# Editing a nanobody against a Triticum NB-ARC domain-containing protein

The target was an NB-ARC domain-containing protein from Triticum.

Target sequence, possibly a single domain: MGLLFVPICNHLSSSLTLLGFSGNQEMERFTKEQEDALHLLVYLQKLKFIDFSKLQSFPAGLQKLTNLKELSVYSCPVVRSLPEDGLPKSLQELNVKYCGNSELKQQCEGLVGIIPNIRL

Starting nanobody, numbered sequentially along the chain: QVQLQESGGGLVQPGGSLRLSCAASGFTVSRYAMGWFRQAPGKEREFVAASSWYEGDINYADSVKGRFTISTDNAKNTVYLQMNSLNSGDTAVYYCAADSVAFGDASFPELYDYWGQGTQVTVSS

In silico complex, binder last:
């Protein structure tokens, strides 16, 4: 089952504030096209990834989402690290639960005091 | 502003039927993932049924398959849950929920940011 980022991002980009993805058991990484489409969501405030069993990394360029307040990653066991390009300065809440990766947890712990609300 | 109001709960005998309604305002139900969840006293909120808007997928919890049906009336901007063959295990507060965009499995309550106040369903003889 694939993700339909590009059609939704192109169609609803000026109005979309919430975006959640759940239950993807095949996806290992985001494509450049998907990343570019995500960056069109300039009003996005909440982004959620739930139950991605094979996803290895966050999409690139999350720092470009300048209105993003919440980033949530639930049950994504093989995401190993925070994005290399950093997280947006606007971020107020970071949820990382049921992922099982100690390196990711350690990186999130390093953001205590920088991001107001971190839930591990 | 997104608002959801449930109605139609009540007391019903085992084997009976109820139809719950969820009136939505501030958005169009055909453009959202819509879900029904329930919570019995002392238990965690559990998934009942959901309809995703993008692919039109409908999913039910195993415990309600064949007995419950989710549907919409776009003219009234309302989502329904038809509940048939009710038993004591269906006693709970039922919540309507919505998310502005959702892909994949809509059974995760963490996906939903908008919730109604709930309506009580009690199955007893």
């Amino acid at each position: 089952m694939g993700l339909l980022f590009v059609p939704i991002c192109n169609h609803l980009s000026s109005s979309l504030t919430l975006l959640g993805f759940s239950g993807n058991q095949e996806m290992e990484r985001f494509t450049k096209e998907q990343e570019d489409a995500l960056h069109l969501l300039v009003y996005l405030q909440k982004l959620k990834f739930i139950d991605f069993s094979k996803l290895q990394s966050f999409p690139a360029g999350l720092q470009k989402l300048t209105n993003l307040k919440e980033l949530s990653v639930y049950s994504c066991p093989v995401v190993r690290s925070l994005p290399e390009d950093g997280l947006p300065k606007s971020l107020q809440e970071l949820n990382v639960k049921y992922c099982g990766n100690s390196e990711l947890k350690q990186q999130c712990e390093g953001l205590v005091g920088i991001i107001p609300n971190i839930r591990l | 502003q997104v608002q959801l109001q449930e109605s139609g709960g009540g007391l019903v005998q085992p084997g009976g039927s109820l139809r719950l309604s969820c009136a939505a305002s501030g958005f169009t139900v055909s453009r959202y993932a819509m879900g029904w969840f329930r919570q019995a006293p002392g238990k965690e909120r559990e998934f009942v049924a959901a309809s995703s808007w993008y692919e039109g997928d409908i999913n039910y919890a195993d415990s309600v398959k064949g007995r419950f049906t989710i549907s919409t009336d776009n003219a009234k901007n309302t989502v329904y849950l038809q509940m048939n063959s009710l038993n004591s295990g269906d006693t709970a507060v039922y919540y309507c929920a919505a998310d502005s965009v959702a892909f994949g499995d809509a059974s995760f309550p963490e996906l939903y940011d908008y919730w109604g106040q709930g309506t009580q369903v009690t199955v007893s003889s």

All structures and binding outcomes here were computed predictions, and none was measured in an experiment.

## 1. Phenylalanine 103 to tyrosine, glutamate 110 to tyrosine

In the binder's CDR3 loop, Phe103 lay against target Leu4, Ile8 and Phe21, its backbone hydrogen-bonded to Gly20 and Ser22. Binder Glu110 touched target Tyr74 and made a backbone hydrogen bond to Lys48. In the prediction, the pair appeared highly detrimental to binding, so the starting design remained the parent sequence. The mutant could not be placed reliably. A hydroxyl may have suited Phe103's oily surroundings poorly, but either edit could have been responsible.

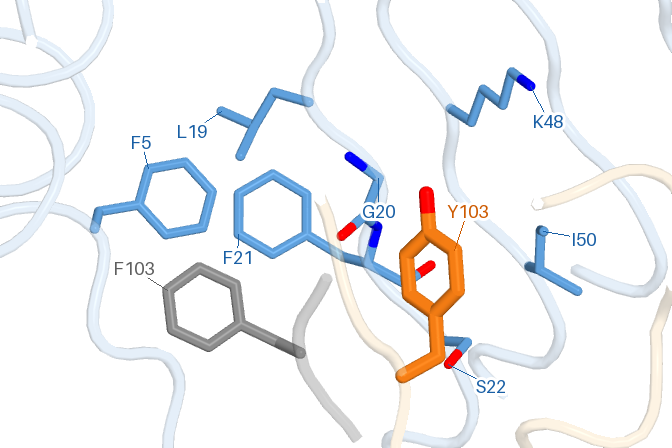
Phenylalanine 103 (gray) to tyrosine (orange), overlaid on the parent's pose, with target residues including Leu19, Gly20 and Phe21 in blue. Dashes in these pictures mark polar contacts in a single prediction; the discussion ignores those that don't recur across predictions.

## 2. Leucine 111 to histidine, tyrosine 114 to leucine

In CDR3, Leu111 rested on target Gly20 and Ile50, and Tyr114 on target Leu18. This mutant's predicted affinity sank far below that of the parent sequence. Its position was uncertain, but polar histidine and shorter leucine could each have spoiled a hydrophobic contact.

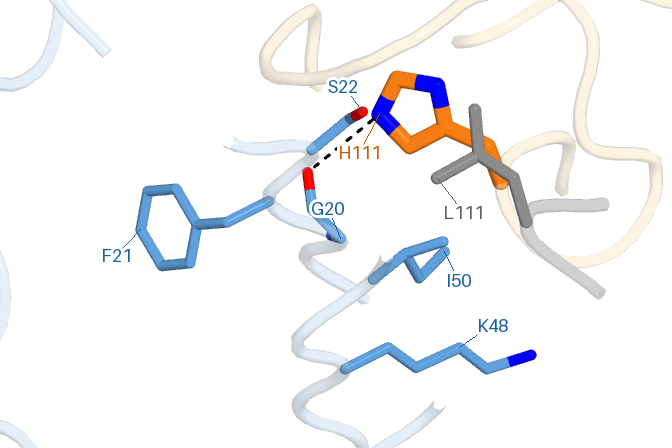
Leucine 111 to histidine, with target Gly20, Lys48 and Ile50.

## 3. Serine 100 to aspartate, glycine 104 to aspartate

Ser100 of CDR3 touched target Leu18 and hydrogen-bonded to its backbone, while Gly104 grazed target Met1 and Ser22. The edits were predicted to render the binder much less potent than the parent sequence. No dependable complex emerged. Two new carboxylates may have been costly to accommodate so near the target's strand.

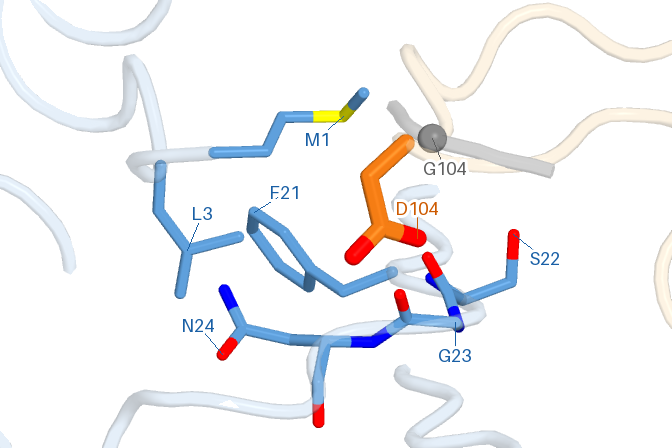
Glycine 104 to aspartate, overlaid on the parent's pose, with target Met1, Ser22 and Gly23.

## 4. Aspartate 113 to arginine

Asp113 of CDR3 formed salt bridges with target Lys46 and Lys48 and touched Leu18. Modeling suggested that the edit loosened binding relative to the parent sequence. The new contacts were unresolved, but reversing the charge probably replaced attraction to the lysines with repulsion.

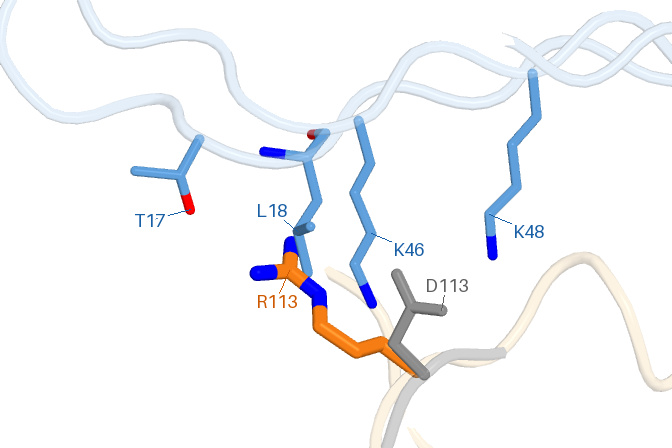
Aspartate 113 to arginine, overlaid on the parent's pose, with target Leu18, Lys46 and Lys48.

## 5. Aspartate 99 to tryptophan, phenylalanine 108 to tyrosine

In CDR3, Asp99 only brushed target Leu18 and Gly20, while Phe108 sat against target Ser22, Ile50 and Asp51. This mutant's computed binding was much stronger than that of the parent sequence, and both edits were carried forward.

Trp99 now lay against target Leu18, Leu19, Lys46 and Lys48. Tyr108 kept the old ring's contacts, reached target Gly23 and hydrogen-bonded to Asp51. Binder Glu110 also gained a hydrogen bond to target Tyr74. Tryptophan's broad ring plausibly filled space among the leucines and the lysines' hydrocarbon stems, while tyrosine added a polar bond without sacrificing packing. Neither edit was tested alone, so their shares were unknown.

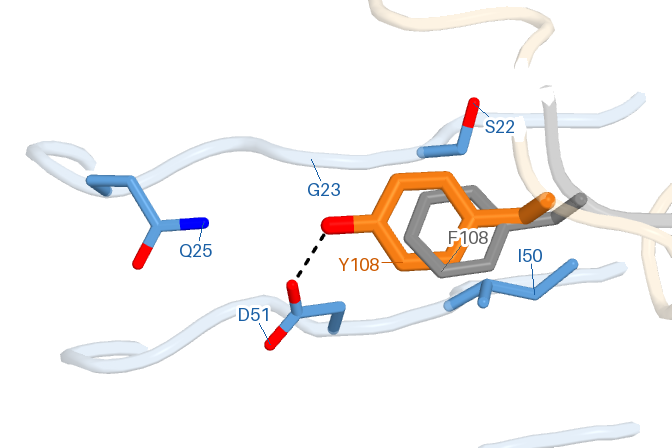
Phenylalanine 108 to tyrosine, with target Ser22, Gly23, Ile50 and Asp51.

## 6. Glycine 104 to alanine, glutamate 110 to glutamine

Binder Gly104 skimmed target Ser22. Binder Glu110 touched target Ile50 and hydrogen-bonded to Tyr74 and, through its backbone, Lys48. As modeled, the edits appeared severely detrimental to binding compared with the new parent sequence. The mutant had no trustworthy placement. The loop may have needed glycine's flexibility, or glutamate's charge near target Lys48.

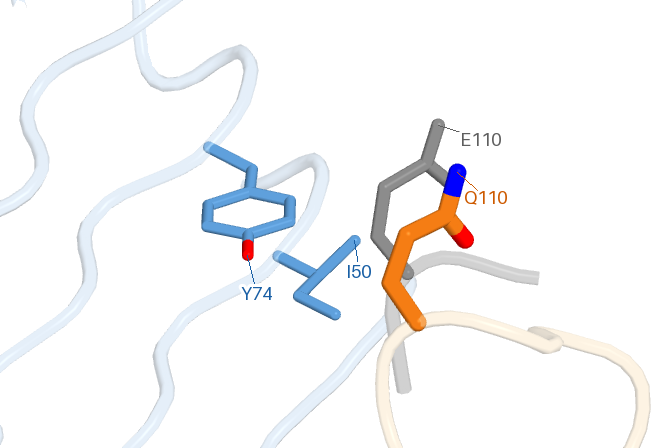
Glutamate 110 to glutamine, with target Ile50 and Tyr74.

## 7. Serine 100 to tyrosine, aspartate 113 to glutamine

Binder Ser100 hydrogen-bonded to the backbone of target Leu18. Binder Asp113 paired with target Lys46 and Lys48, though close to the like-charged Glu70. The mutant's expected affinity fell far below that of the parent sequence, and its contacts could not be assigned. Crowding by tyrosine or loss of the salt bridges probably outweighed any relief from repulsion.

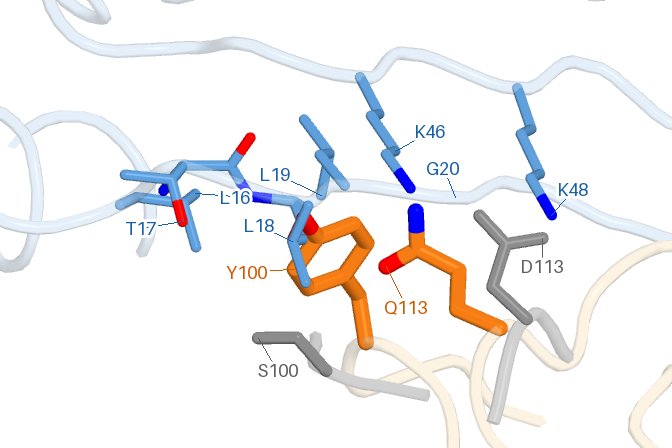
Serine 100 to tyrosine and aspartate 113 to glutamine, overlaid on the parent's pose, with target Leu18, Lys46 and Lys48.

## 8. Tyrosine 108 to valine, tyrosine 114 to methionine

Binder Tyr108 covered target Ser22, Gly23 and Ile50 and hydrogen-bonded to Asp51, while binder Tyr114 leaned on target Leu18. The edits were predicted to leave the binder far less potent than the parent sequence. No clear binding arrangement resulted. Valine could offer neither a ring nor a hydroxyl, although losing the ring at 114 may also have mattered.

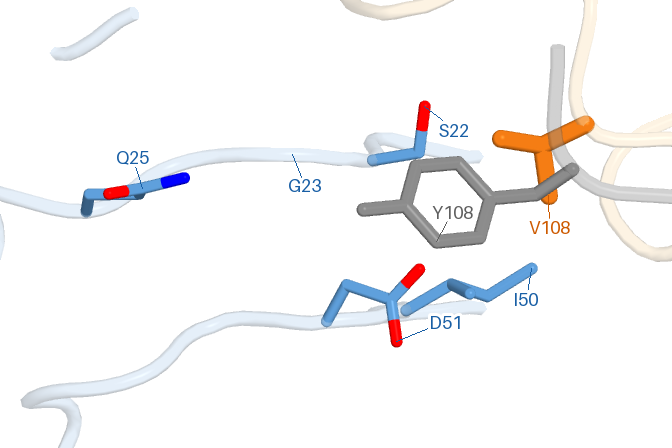
Tyrosine 108 to valine, with target Ser22, Ile50 and Asp51.

## 9. Tyrosine 112 to valine

Tyr112 of CDR3 made only glancing contact with target Lys48. Modeling suggested that the edit greatly loosened binding relative to the parent sequence, and left the complex poorly defined. So slight a contact did not explain the loss; perhaps the ring supported the loop's own shape.

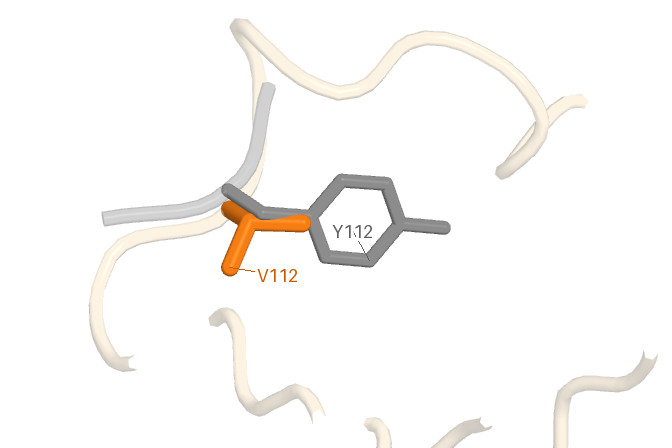
Tyrosine 112 to valine, with no target residue near enough to be drawn.

## 10. Tyrosine 54 to arginine

Tyr54, in the binder's CDR2 loop, rested against Ile8 on a target helix. This mutant's predicted binding was stronger than that of the parent sequence, and the edit was kept. Arg54 merely grazed target Leu4, so the contacts did not explain the gain. A flexible, charged side chain may simply have suited the interface's edge.

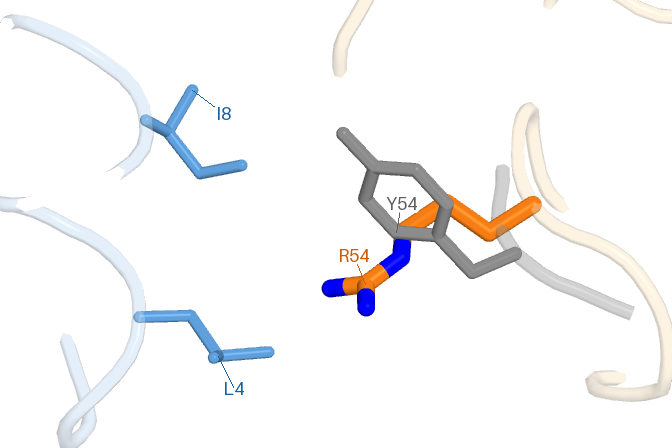
Tyrosine 54 to arginine, with target Leu4 and Ile8.

## 11. Arginine 54 to tyrosine, valine 101 to alanine

Binder Arg54 brushed target Leu4. Val101 of CDR3 nestled against target Leu16 and Leu19 and shared a backbone hydrogen bond with Gly20. In the prediction, the pair appeared strongly detrimental to binding relative to the parent sequence. No reliable geometry was found. The drop was larger than simply undoing the previous gain would suggest, implying that alanine's reduced hydrophobic surface contributed.

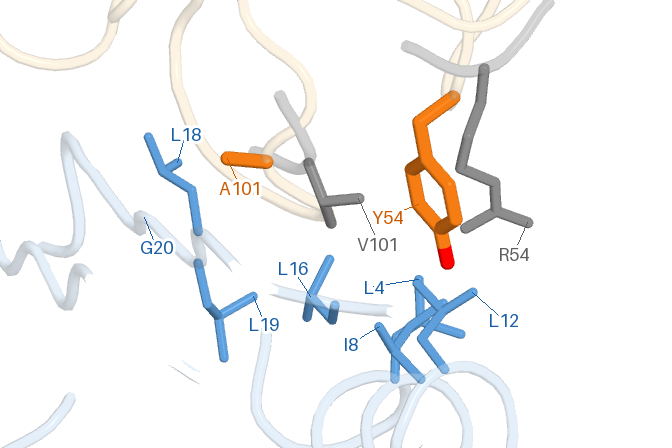
Valine 101 to alanine and arginine 54 to tyrosine, with target Leu4, Ile8, Leu16 and Leu19.

## 12. Leucine 111 to methionine

Binder Leu111 lay over target Gly20 and Ile50, with a backbone hydrogen bond to Lys48. The mutant's computed affinity dropped far below that of the parent sequence. Its contacts were uncertain, but methionine is also hydrophobic, so leucine's branched shape probably mattered.

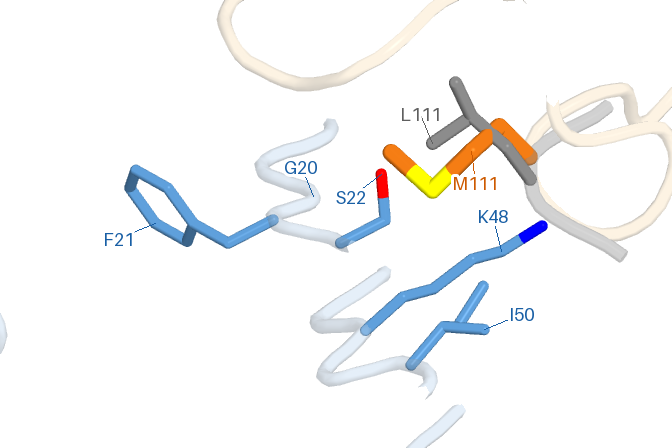
Leucine 111 to methionine, with target Gly20, Lys48 and Ile50.

## 13. Leucine 111 to phenylalanine

The same binder leucine, over target Gly20 and Ile50, became an aromatic residue. This was predicted to render the binder much less potent than the parent sequence. The mutant found no convincing position. Together with histidine and methionine, this suggested a site closely fitted to leucine.

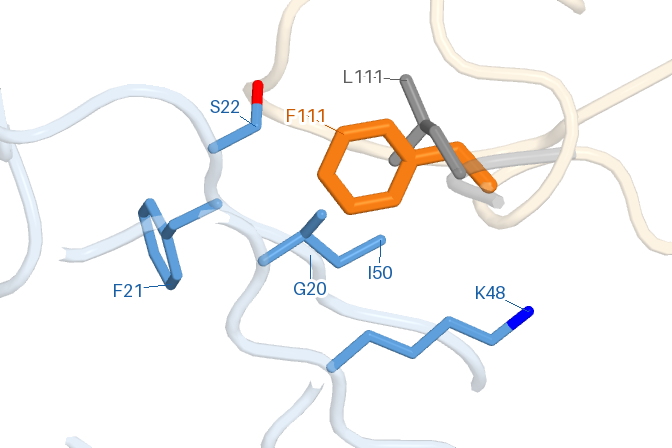
Leucine 111 to phenylalanine, with target Gly20, Phe21 and Ile50.

## 14. Valine 101 to alanine, tyrosine 108 to serine

Binder Val101 touched target Leu16 and Leu19, and binder Tyr108 spanned target Ser22, Gly23, Ile50 and Asp51. Modeling suggested that the edits sharply loosened binding versus the parent sequence. New contacts could not be established. Both edits probably cost packing, and serine's hydroxyl was likely too close to the backbone to reach target Asp51.

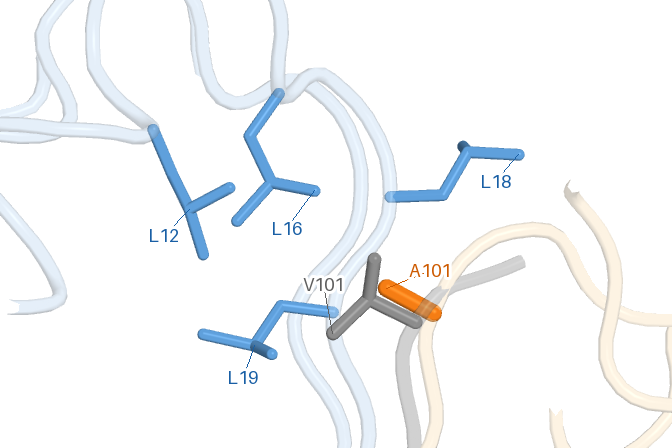
Valine 101 to alanine, with target Leu12, Leu16, Leu18 and Leu19.

## 15. Aspartate 105 to leucine

Asp105 of CDR3 hydrogen-bonded to target Ser22 through its backbone. This mutant's predicted binding was far weaker than that of the parent sequence, and its placement was unreliable. Backbone contacts alone did not explain a side-chain preference, though aspartate may have stabilized the loop shape that presented them.

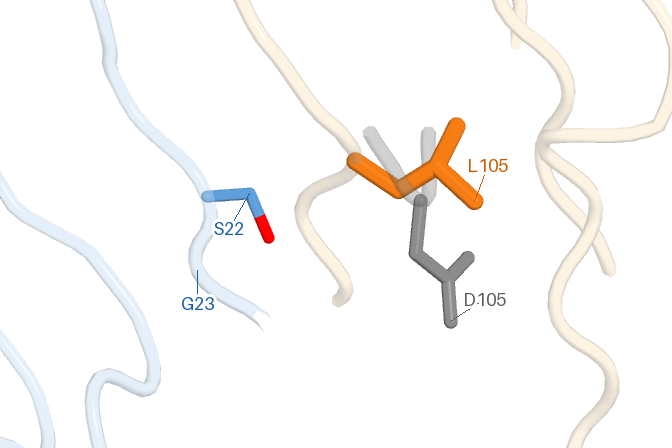
Aspartate 105 to leucine, with target Ser22 and Gly23.

## What the predictions favored

The best design was mutant 10, predicted to bind far better than the start. It carried tyrosine 54 to arginine, aspartate 99 to tryptophan and phenylalanine 108 to tyrosine.

Final sequence: QVQLQESGGGLVQPGGSLRLSCAASGFTVSRYAMGWFRQAPGKEREFVAASSWREGDINYADSVKGRFTISTDNAKNTVYLQMNSLNSGDTAVYYCAAWSVAFGDASYPELYDYWGQGTQVTVSS

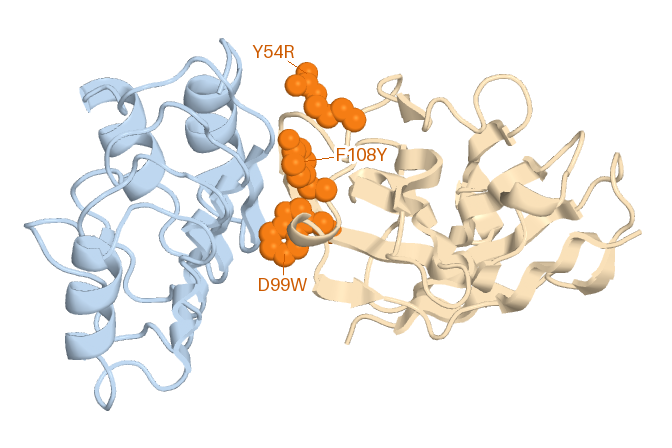
The final complex, with the target pale blue, the binder pale orange and side chains that differ from the start as orange spheres.

The predictions favored an interface carried by CDR3, with binder Val101, Phe103 and Asp105 pairing backbone to backbone with the target strand at Gly20 and Ser22. Around this they favored well-fitted hydrophobic side chains: valine at 101 against target Leu16 and Leu19, phenylalanine at 103 against target Leu4, Ile8 and Phe21, and leucine at 111 over target Gly20 and Ile50. Tryptophan at 99 and tyrosine at 108 were favored as a pair, adding packing and a hydrogen bond to target Asp51. So were an acid at 113, facing target Lys46 and Lys48, and arginine over tyrosine at 54.

The clearest binder edits to avoid were reversing the charge at 113, reshaping Leu111, and putting valine at 112 or leucine at 105. Shrinking Val101 or Tyr108 and altering Ser100, Phe103, Gly104, Glu110 or Tyr114 were also disfavored, but only in paired edits, which left their individual importance less certain.